# Side-chain substitutions in a nanobody directed at a DUF2147 protein

The target was a DUF2147 domain-containing protein from the bacterial order Hyphomicrobiales, and the binder was a nanobody (VHH).

Target sequence: MRNMIIRALLMMFICASSGAQAQDAVAAMSGSWARGDGIARVRIAPCGAQVCAINTWIKGGVTDEKVGDRLVMDVKPKSASLLSGTAYDPQRKLSFNIDITVAANTLRTQGCVIGRILCKDMSWSRIR

Starting nanobody sequence: EVQLVESGGGLVQAGGSLRLSCVASGISSSLILMAWYRQPPGNERDWVATIVIIITNYADSVKGRFTVSRDNAKNTLYLQMNSLEPEDTATYYCWDELDKIWGQGTLVTVSS

Folding the sequences together gives this model.
Amino acid sequence: MRNMIIRALLMMFICASSGAQAQDAVAAMSGSWARGDGIARVRIAPCGAQVCAINTWIKGGVTDEKVGDRLVMDVKPKSASLLSGTAYDPQRKLSFNIDITVAANTLRTQGCVIGRILCKDMSWSRIR
Amino acid sequence: EVQLVESGGGLVQAGGSLRLSCVASGISSSLILMAWYRQPPGNERDWVATIVIIITNYADSVKGRFTVSRDNAKNTLYLQMNSLEPEDTATYYCWDELDKIWGQGTLVTVSS
């Protein structure tokens, strides 16, 4: 009885493959999101082999961002709720490292340039 | 409170050069993540150039003609503009990304 429980737990560990984590994390990240600074709303969706965020709304009076601005992310799941990789801003030719933590109705993102010298954290709320 | 003041704008003939300055004052500006933008008359504000520490990037329309530099001793960001064209006519603004602060702008007019 004890030995069968241990073996069943080990087999469950093996069956929890990275494929299921990848699909769950990308699907959870997709949708419409409001940035926690109140300045931007975005639509996140797959774009080929990558993930794109497109500004769908920008607060009036803001001039460093525009509706239609795109962020292109090449991210891979590290867990069911964590993605890591790189992001590219083609409007400013800026590349940075990005970590994304996904929950049902929140995102937390950390973007870093120059390794981890300059990092910016942001929370996002899901919208409909 | 951080403040940015641009200067060096003016009237110049096509093919000429100008150097813009952006002087930062206040508690926390280190000029680490800075940018230049420009707003042509009647148009939106457009990105021109960015500097991240020593790494610079430029809009395609100005690459090879414009150069960003920084003098930390003077707390000043520069934009050297060479081979100016009438399409470069705009109000030029410096931007501090970390502090989210715009300068007041300096007008550049390029005549043919």

The site on the target combined strand residues (R35, K93, L94, V113 and L118 to K120) with loop residues (I39, V62 to K66, Q91, R92 and I114). It offered aliphatic side chains, several basic groups and the acidic pair D64 and E65. Residues are numbered sequentially along each chain, without an antibody numbering scheme.

All structures and effects on binding described here came from structure prediction, and none was measured in the laboratory. Each variant was made from, and compared with, the best design up to that point, called the baseline. The first baseline was the starting nanobody, which could not be placed on the target with confidence.

## I32→V + N57→Y

Combining I32→V in CDR1 with N57→Y in CDR2 weakened predicted binding. The first substitution shortened a branched side chain, and the second exchanged a small amide for an aromatic ring. Neither design had a reliable position on the target, so contacts could not explain the difference. The baseline was retained.

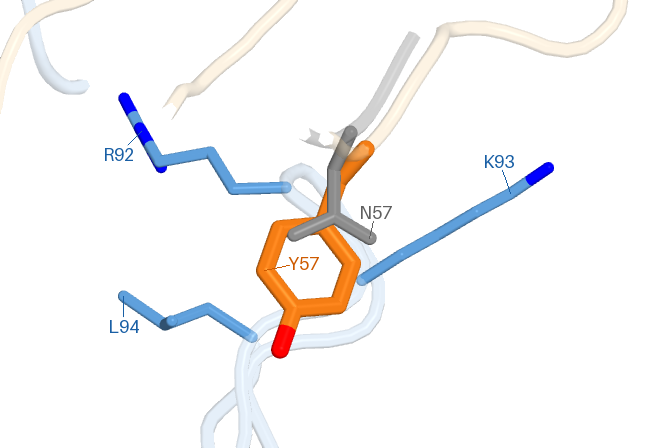
Binder substitution N57→Y near target R92, K93 and L94, with the old side chain in gray, the new one in orange and target residues in blue. Dashes in these pictures mark polar contacts in a single prediction; only those that persist from model to model count as bonds in the text.

## V52→M + W95→R

Predicted affinity decreased with V52→M in CDR2 and W95→R in CDR3. The pair lengthened a hydrophobic side chain and replaced an indole with a positive charge. The binding geometry remained uncertain, neither substitution could be blamed individually, and both were dropped.

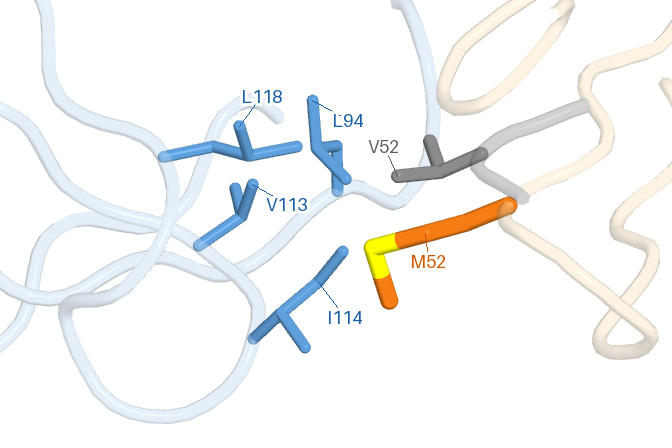
Binder substitution V52→M with target L94, V113, I114 and L118.

## I32→D + L98→Q

The variant carrying I32→D in CDR1 and L98→Q in CDR3 had weaker predicted binding. Both substitutions made aliphatic positions polar, which generally raises the cost of burying them, but there was no dependable complex in which to check that explanation. The starting sequence remained the baseline.

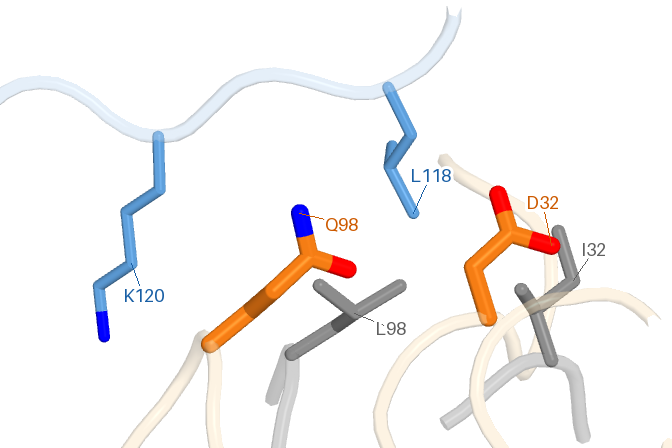
Binder substitutions I32→D + L98→Q with target L118 and K120.

## N57→L

On its own, N57→L in CDR2 decreased predicted affinity and was not kept. Leucine is close to asparagine in size but lacks its side-chain hydrogen bonding. With the nanobody's placement unresolved before and after, the result had no structural explanation.

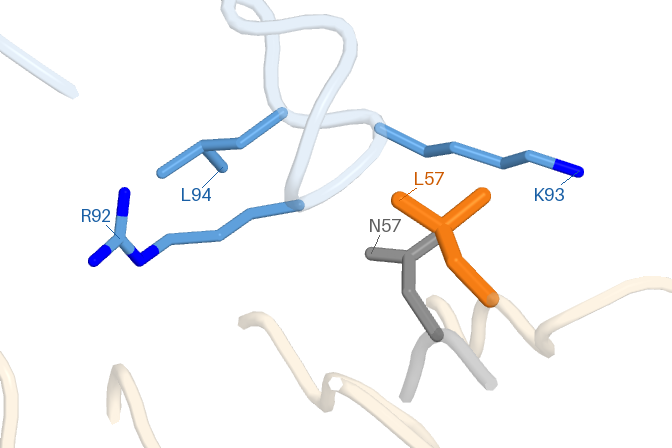
Binder substitution N57→L with target R92, K93 and L94.

## K100→R

K100→R in CDR3 strengthened predicted binding, and the variant became the baseline. The nanobody now adopted a well-defined position, in which R100 rested against target I39 and formed a salt bridge with target D64, although it also lay near the positive charges of target R35 and K120. Since lysine and arginine carry the same charge, the gain probably reflected the shape of the guanidinium group, which reaches farther, offers a flat packing surface and pairs well with a carboxylate.

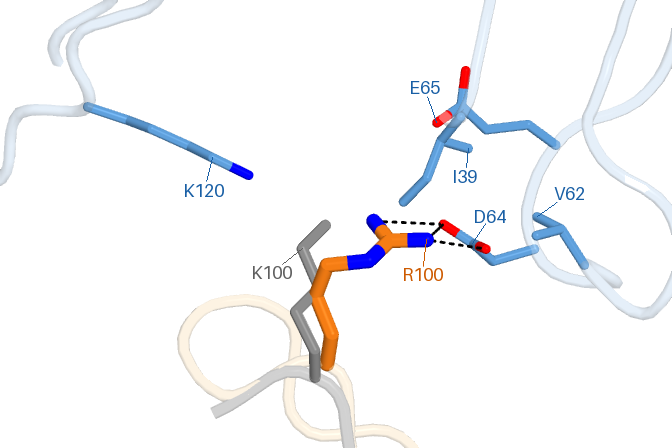
Binder substitution K100→R with target I39, V62, D64, E65 and K120.

## I32→L + L98→F

With I32→L in CDR1 and L98→F in CDR3, predicted affinity increased. Both original side chains had lain against target L118. Afterwards, binder L32 only grazed that residue, whereas F98 extended across target L118, C119 and K120 and made a backbone hydrogen bond to K120. Binder R100 also gained a salt bridge with target E65 and was no longer close to target K120.

The broader coverage of the strand by the phenyl ring was a plausible source of the gain, although this variant did not separate the two substitutions. Both were carried forward.

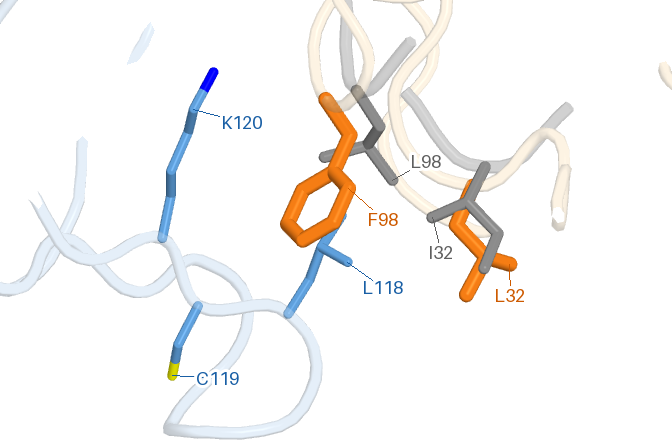
Binder substitutions I32→L + L98→F with target L118, C119 and K120.

## R100→D

Reversing a CDR3 charge through R100→D made predicted binding much weaker. The arginine had contacted target I39 and paired with target D64 and E65, and with aspartate the nanobody could no longer be placed reliably. A short acidic side chain would lose those salt bridges and might repel the acidic loop, apparently outweighing any benefit from nearby target R35. R100 was retained.

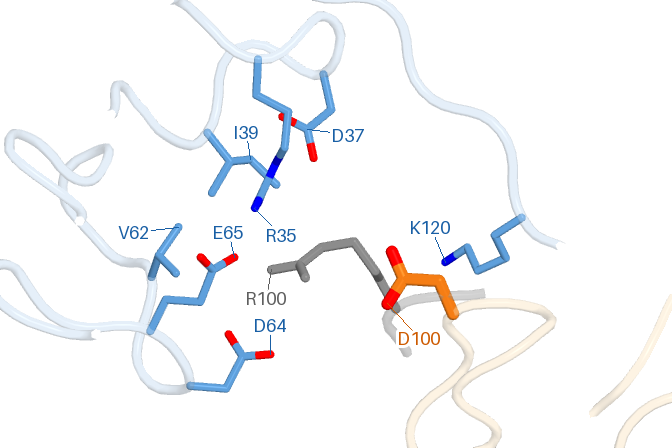
Binder substitution R100→D with target R35, D37, I39, V62, D64, E65 and K120.

## L33→Y + V52→M

Predicted affinity was essentially unchanged by L33→Y in CDR1 together with V52→M in CDR2. Binder L33 had packed against target L118, while Y33 made only marginal contact with target L94 and L118. At binder position 52, methionine kept target V113 but exchanged I114 for L94.

Elsewhere, binder I53 gained contact with target L118, binder Y58 lost its backbone hydrogen bond to target K93, and binder R100 lost its salt bridge with target E65. Gains and losses may have offset each other, and the baseline stood.

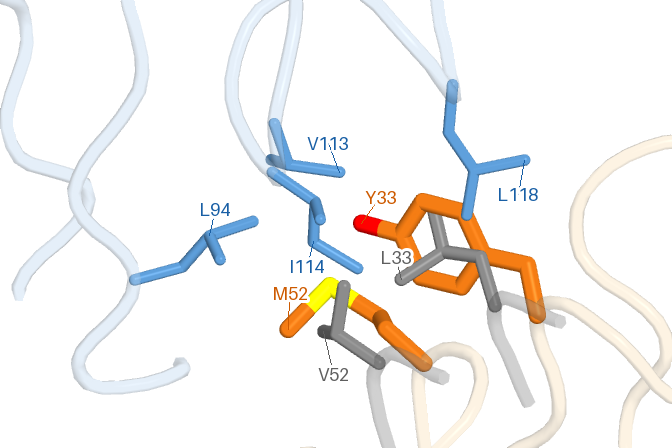
Binder substitutions L33→Y + V52→M with target L94, V113, I114 and L118.

## L32→Y

L32→Y in CDR1 left predicted binding about the same. Tyrosine, like leucine, merely brushed target L118, suggesting that this position lay at the rim of the interface, where a larger side chain found little to engage. Leucine stayed in the baseline.

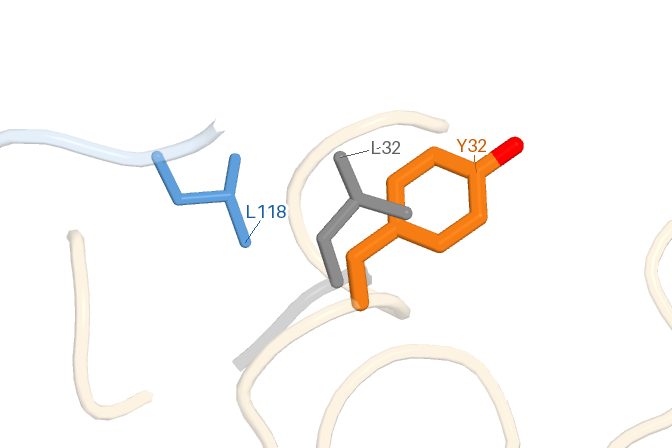
Binder substitution L32→Y with target L118.

## V52→P + I53→R

The adjacent CDR2 substitutions V52→P + I53→R caused a large decrease in predicted affinity. In the baseline, V52 had lain against target V113 and I114, and I53 against target I114 and I117. The variant had no trustworthy binding geometry and was discarded. Proline may have distorted the loop, or arginine may have been poorly accommodated on the aliphatic patch, but the two effects could not be distinguished.

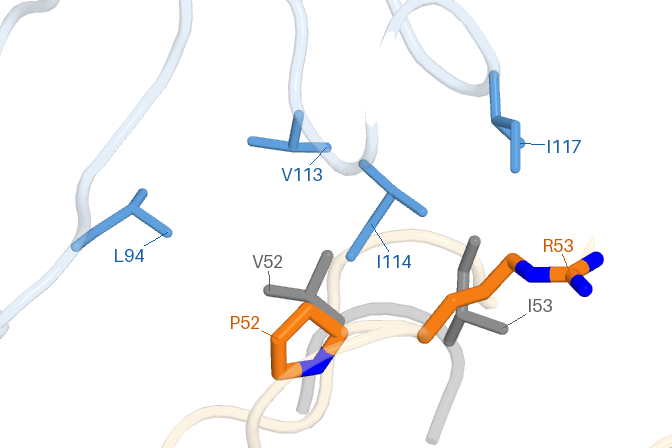
Binder substitutions V52→P + I53→R, overlaid on the baseline pose, with target L94, V113, I114 and I117.

## E97→R + F98→L

When CDR3 received E97→R + F98→L, predicted binding was weaker. Replacing E97 removed a negative charge near target D64, but the arginine only skimmed target D89, L94 and K120. Leucine at binder position 98 kept target L118 while losing the packing against C119 and K120 and the backbone hydrogen bond. This was consistent with a preference for phenylalanine, though R97 could also have contributed. Neither substitution was adopted.

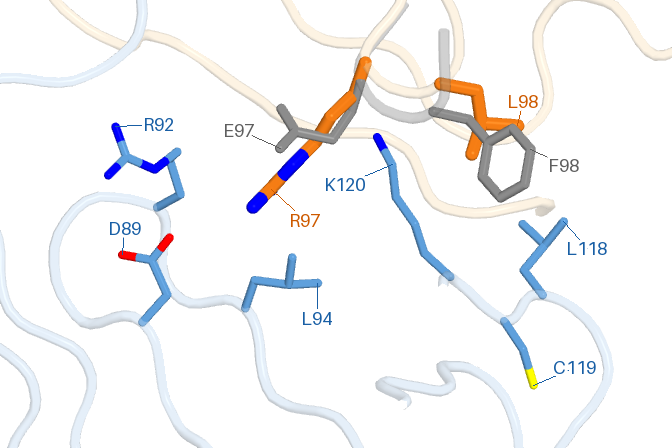
Binder substitutions E97→R + F98→L with target D89, R92, L94, L118, C119 and K120.

## L33→K + W95→H

Pairing L33→K in CDR1 with W95→H in CDR3 sharply decreased predicted affinity. Binder L33 had contacted target L118 and binder W95 had rested against target D64, whereas the variant's position on the target was uncertain. A charge beside a hydrophobic strand residue and a smaller ring at position 95 were both possible causes. The baseline did not change.

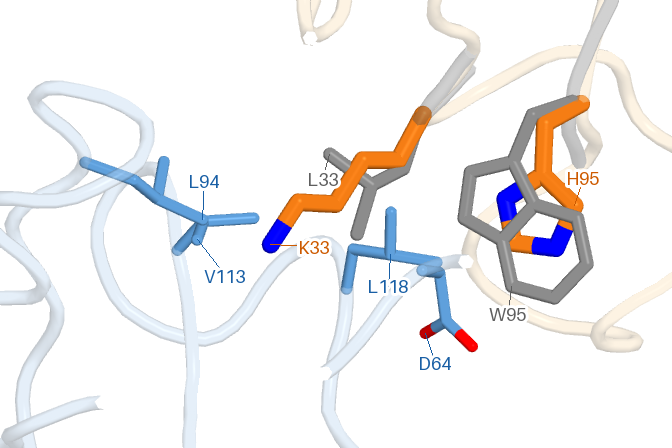
Binder substitutions L33→K + W95→H, overlaid on the baseline pose, with target D64, L94, V113 and L118.

## I53→V

Shortening a CDR2 side chain by I53→V gave stronger predicted binding, and valine was carried forward. Isoleucine had contacted target I114 and I117, while valine kept only I114. The contacts therefore did not explain the gain, though they suggested that packing against target I117 was dispensable at this position.

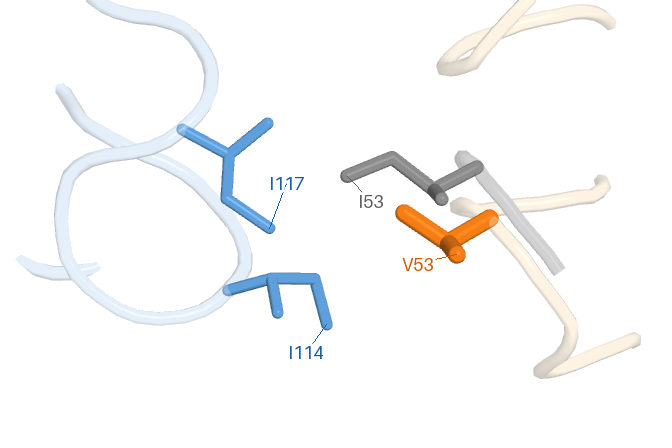
Binder substitution I53→V with target I114 and I117.

## F98→N

Predicted affinity decreased with the single CDR3 substitution F98→N. In this baseline, phenylalanine lay over target L118 and C119 and made a backbone hydrogen bond to target K120. Asparagine formed no persistent contact with the target. Binder L32 gained packing against target L118, and binder N57 lost a hydrogen bond to the backbone of target K93.

This variant isolated position 98 and supported the inference that a large nonpolar side chain suited the strand better than a small amide. F98 was kept.

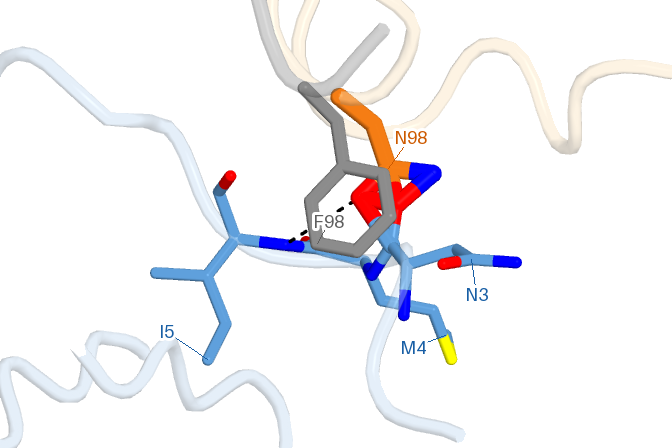
Binder substitution F98→N, with the baseline binder overlaid on the variant's pose, and target N3, M4 and I5.

## L33→W

L33→W in CDR1 increased predicted affinity and entered the baseline. Leucine had by this stage made only glancing contact with target L118, whereas tryptophan packed against target L94, L118 and K120. Binder L32 gained contact with target L118, binder I55 met target I114, and binder E97 formed a salt bridge with target K120. In exchange, binder V52 left target I114, and binder N57 and Y58 lost their hydrogen bonds to target K93.

The broad indole seemed to span the target leucines and the lysine side chain. Aromatic character alone might not have sufficed, since tyrosine had made only light contact here, albeit alongside V52→M in an earlier baseline.

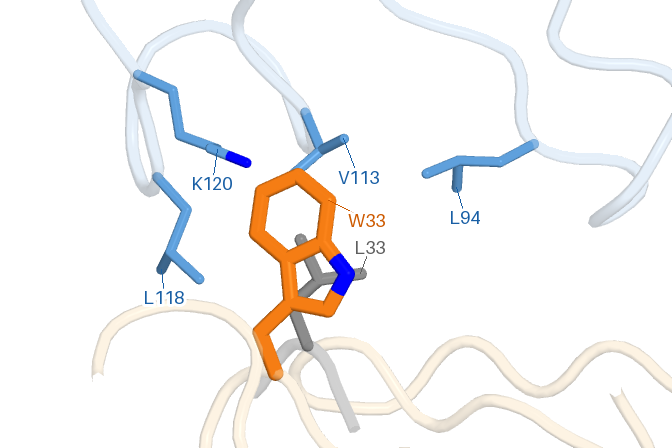
Binder substitution L33→W with target L94, V113, L118 and K120.

## L31→P + N57→L

Together, L31→P in CDR1 and N57→L in CDR2 made predicted binding stronger, and both were kept. Binder position 31 had no sustained contact with the target as either residue. Binder N57 had packed against target K93, and leucine extended that contact to target L94, plausibly adding hydrophobic burial.

N57→L alone had weakened predicted binding in the starting nanobody, however. Leucine may have helped only once the rest of the interface was established, or proline may have supplied the gain by restricting CDR1.

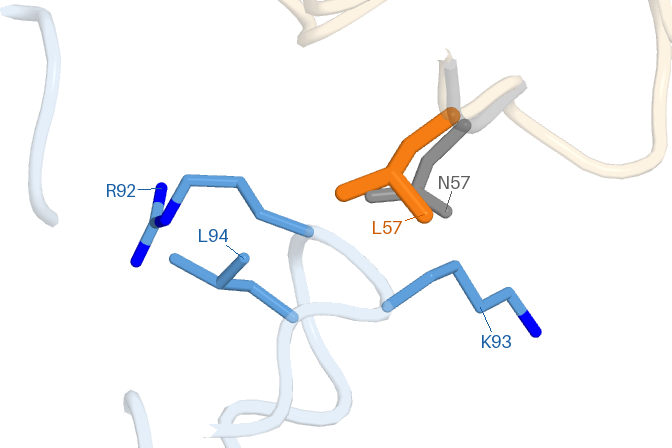
Binder substitution N57→L beside target R92, K93 and L94.

## L31→P + I32→L + L33→W + I53→V + N57→L + L98→F + K100→R

The design carrying these accumulated substitutions was the best overall. Its predicted binding was far stronger than that of the starting nanobody, and its interface was modelled with confidence.

Final nanobody sequence: EVQLVESGGGLVQAGGSLRLSCVASGISSSPLWMAWYRQPPGNERDWVATIVVIITLYADSVKGRFTVSRDNAKNTLYLQMNSLEPEDTATYYCWDEFDRIWGQGTLVTVSS

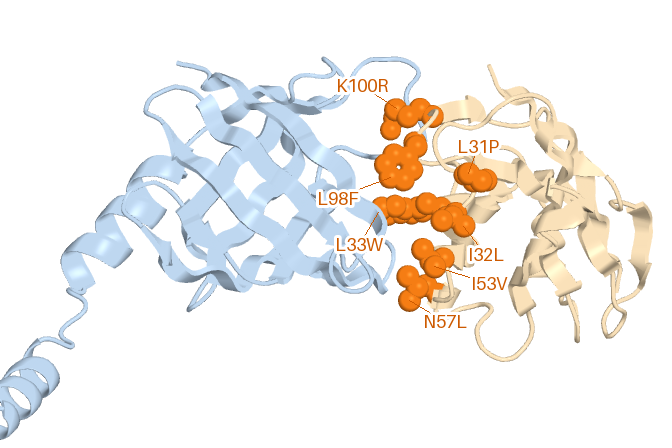
The whole final complex, with the target in pale blue, the binder in pale orange and side chains that differ from the start as orange spheres.

Unchanged framework residues also took part in the interface. Binder Y37 and W102 joined W95 of CDR3 against target D64, and W102 hydrogen-bonded to target T63. Target K66 packed against binder E44, shared a backbone hydrogen bond with binder R45 and formed a salt bridge with binder D46. Binder W47 lay against target R92 and K93, and binder D60 paired with target K93. The framework positions were never varied, so their importance remained untested.

## What the predictions favored

The predictions favored a binder that engaged both the acidic loop and the hydrophobic surface of the target. Single substitutions supported arginine at binder position 100, facing target D64 and I39; phenylalanine at 98, along target L118 and K120; and tryptophan at 33, spanning target L94, L118 and K120. They also favored a compact valine at 53, near target I114. Leucine at 57, against target K93 and L94, was favored only together with P31 in the developed interface, while position 32 accepted leucine or tyrosine about equally.

The predictions disfavored aspartate at binder position 100 and a small polar residue at 98, and even lysine fell short of arginine at 100. The pairs V52→P + I53→R and L33→K + W95→H were strongly disfavored. Although their members were not tested separately, both placed a charge at a position facing the target's aliphatic residues, suggesting that this part of the binder is best kept nonpolar.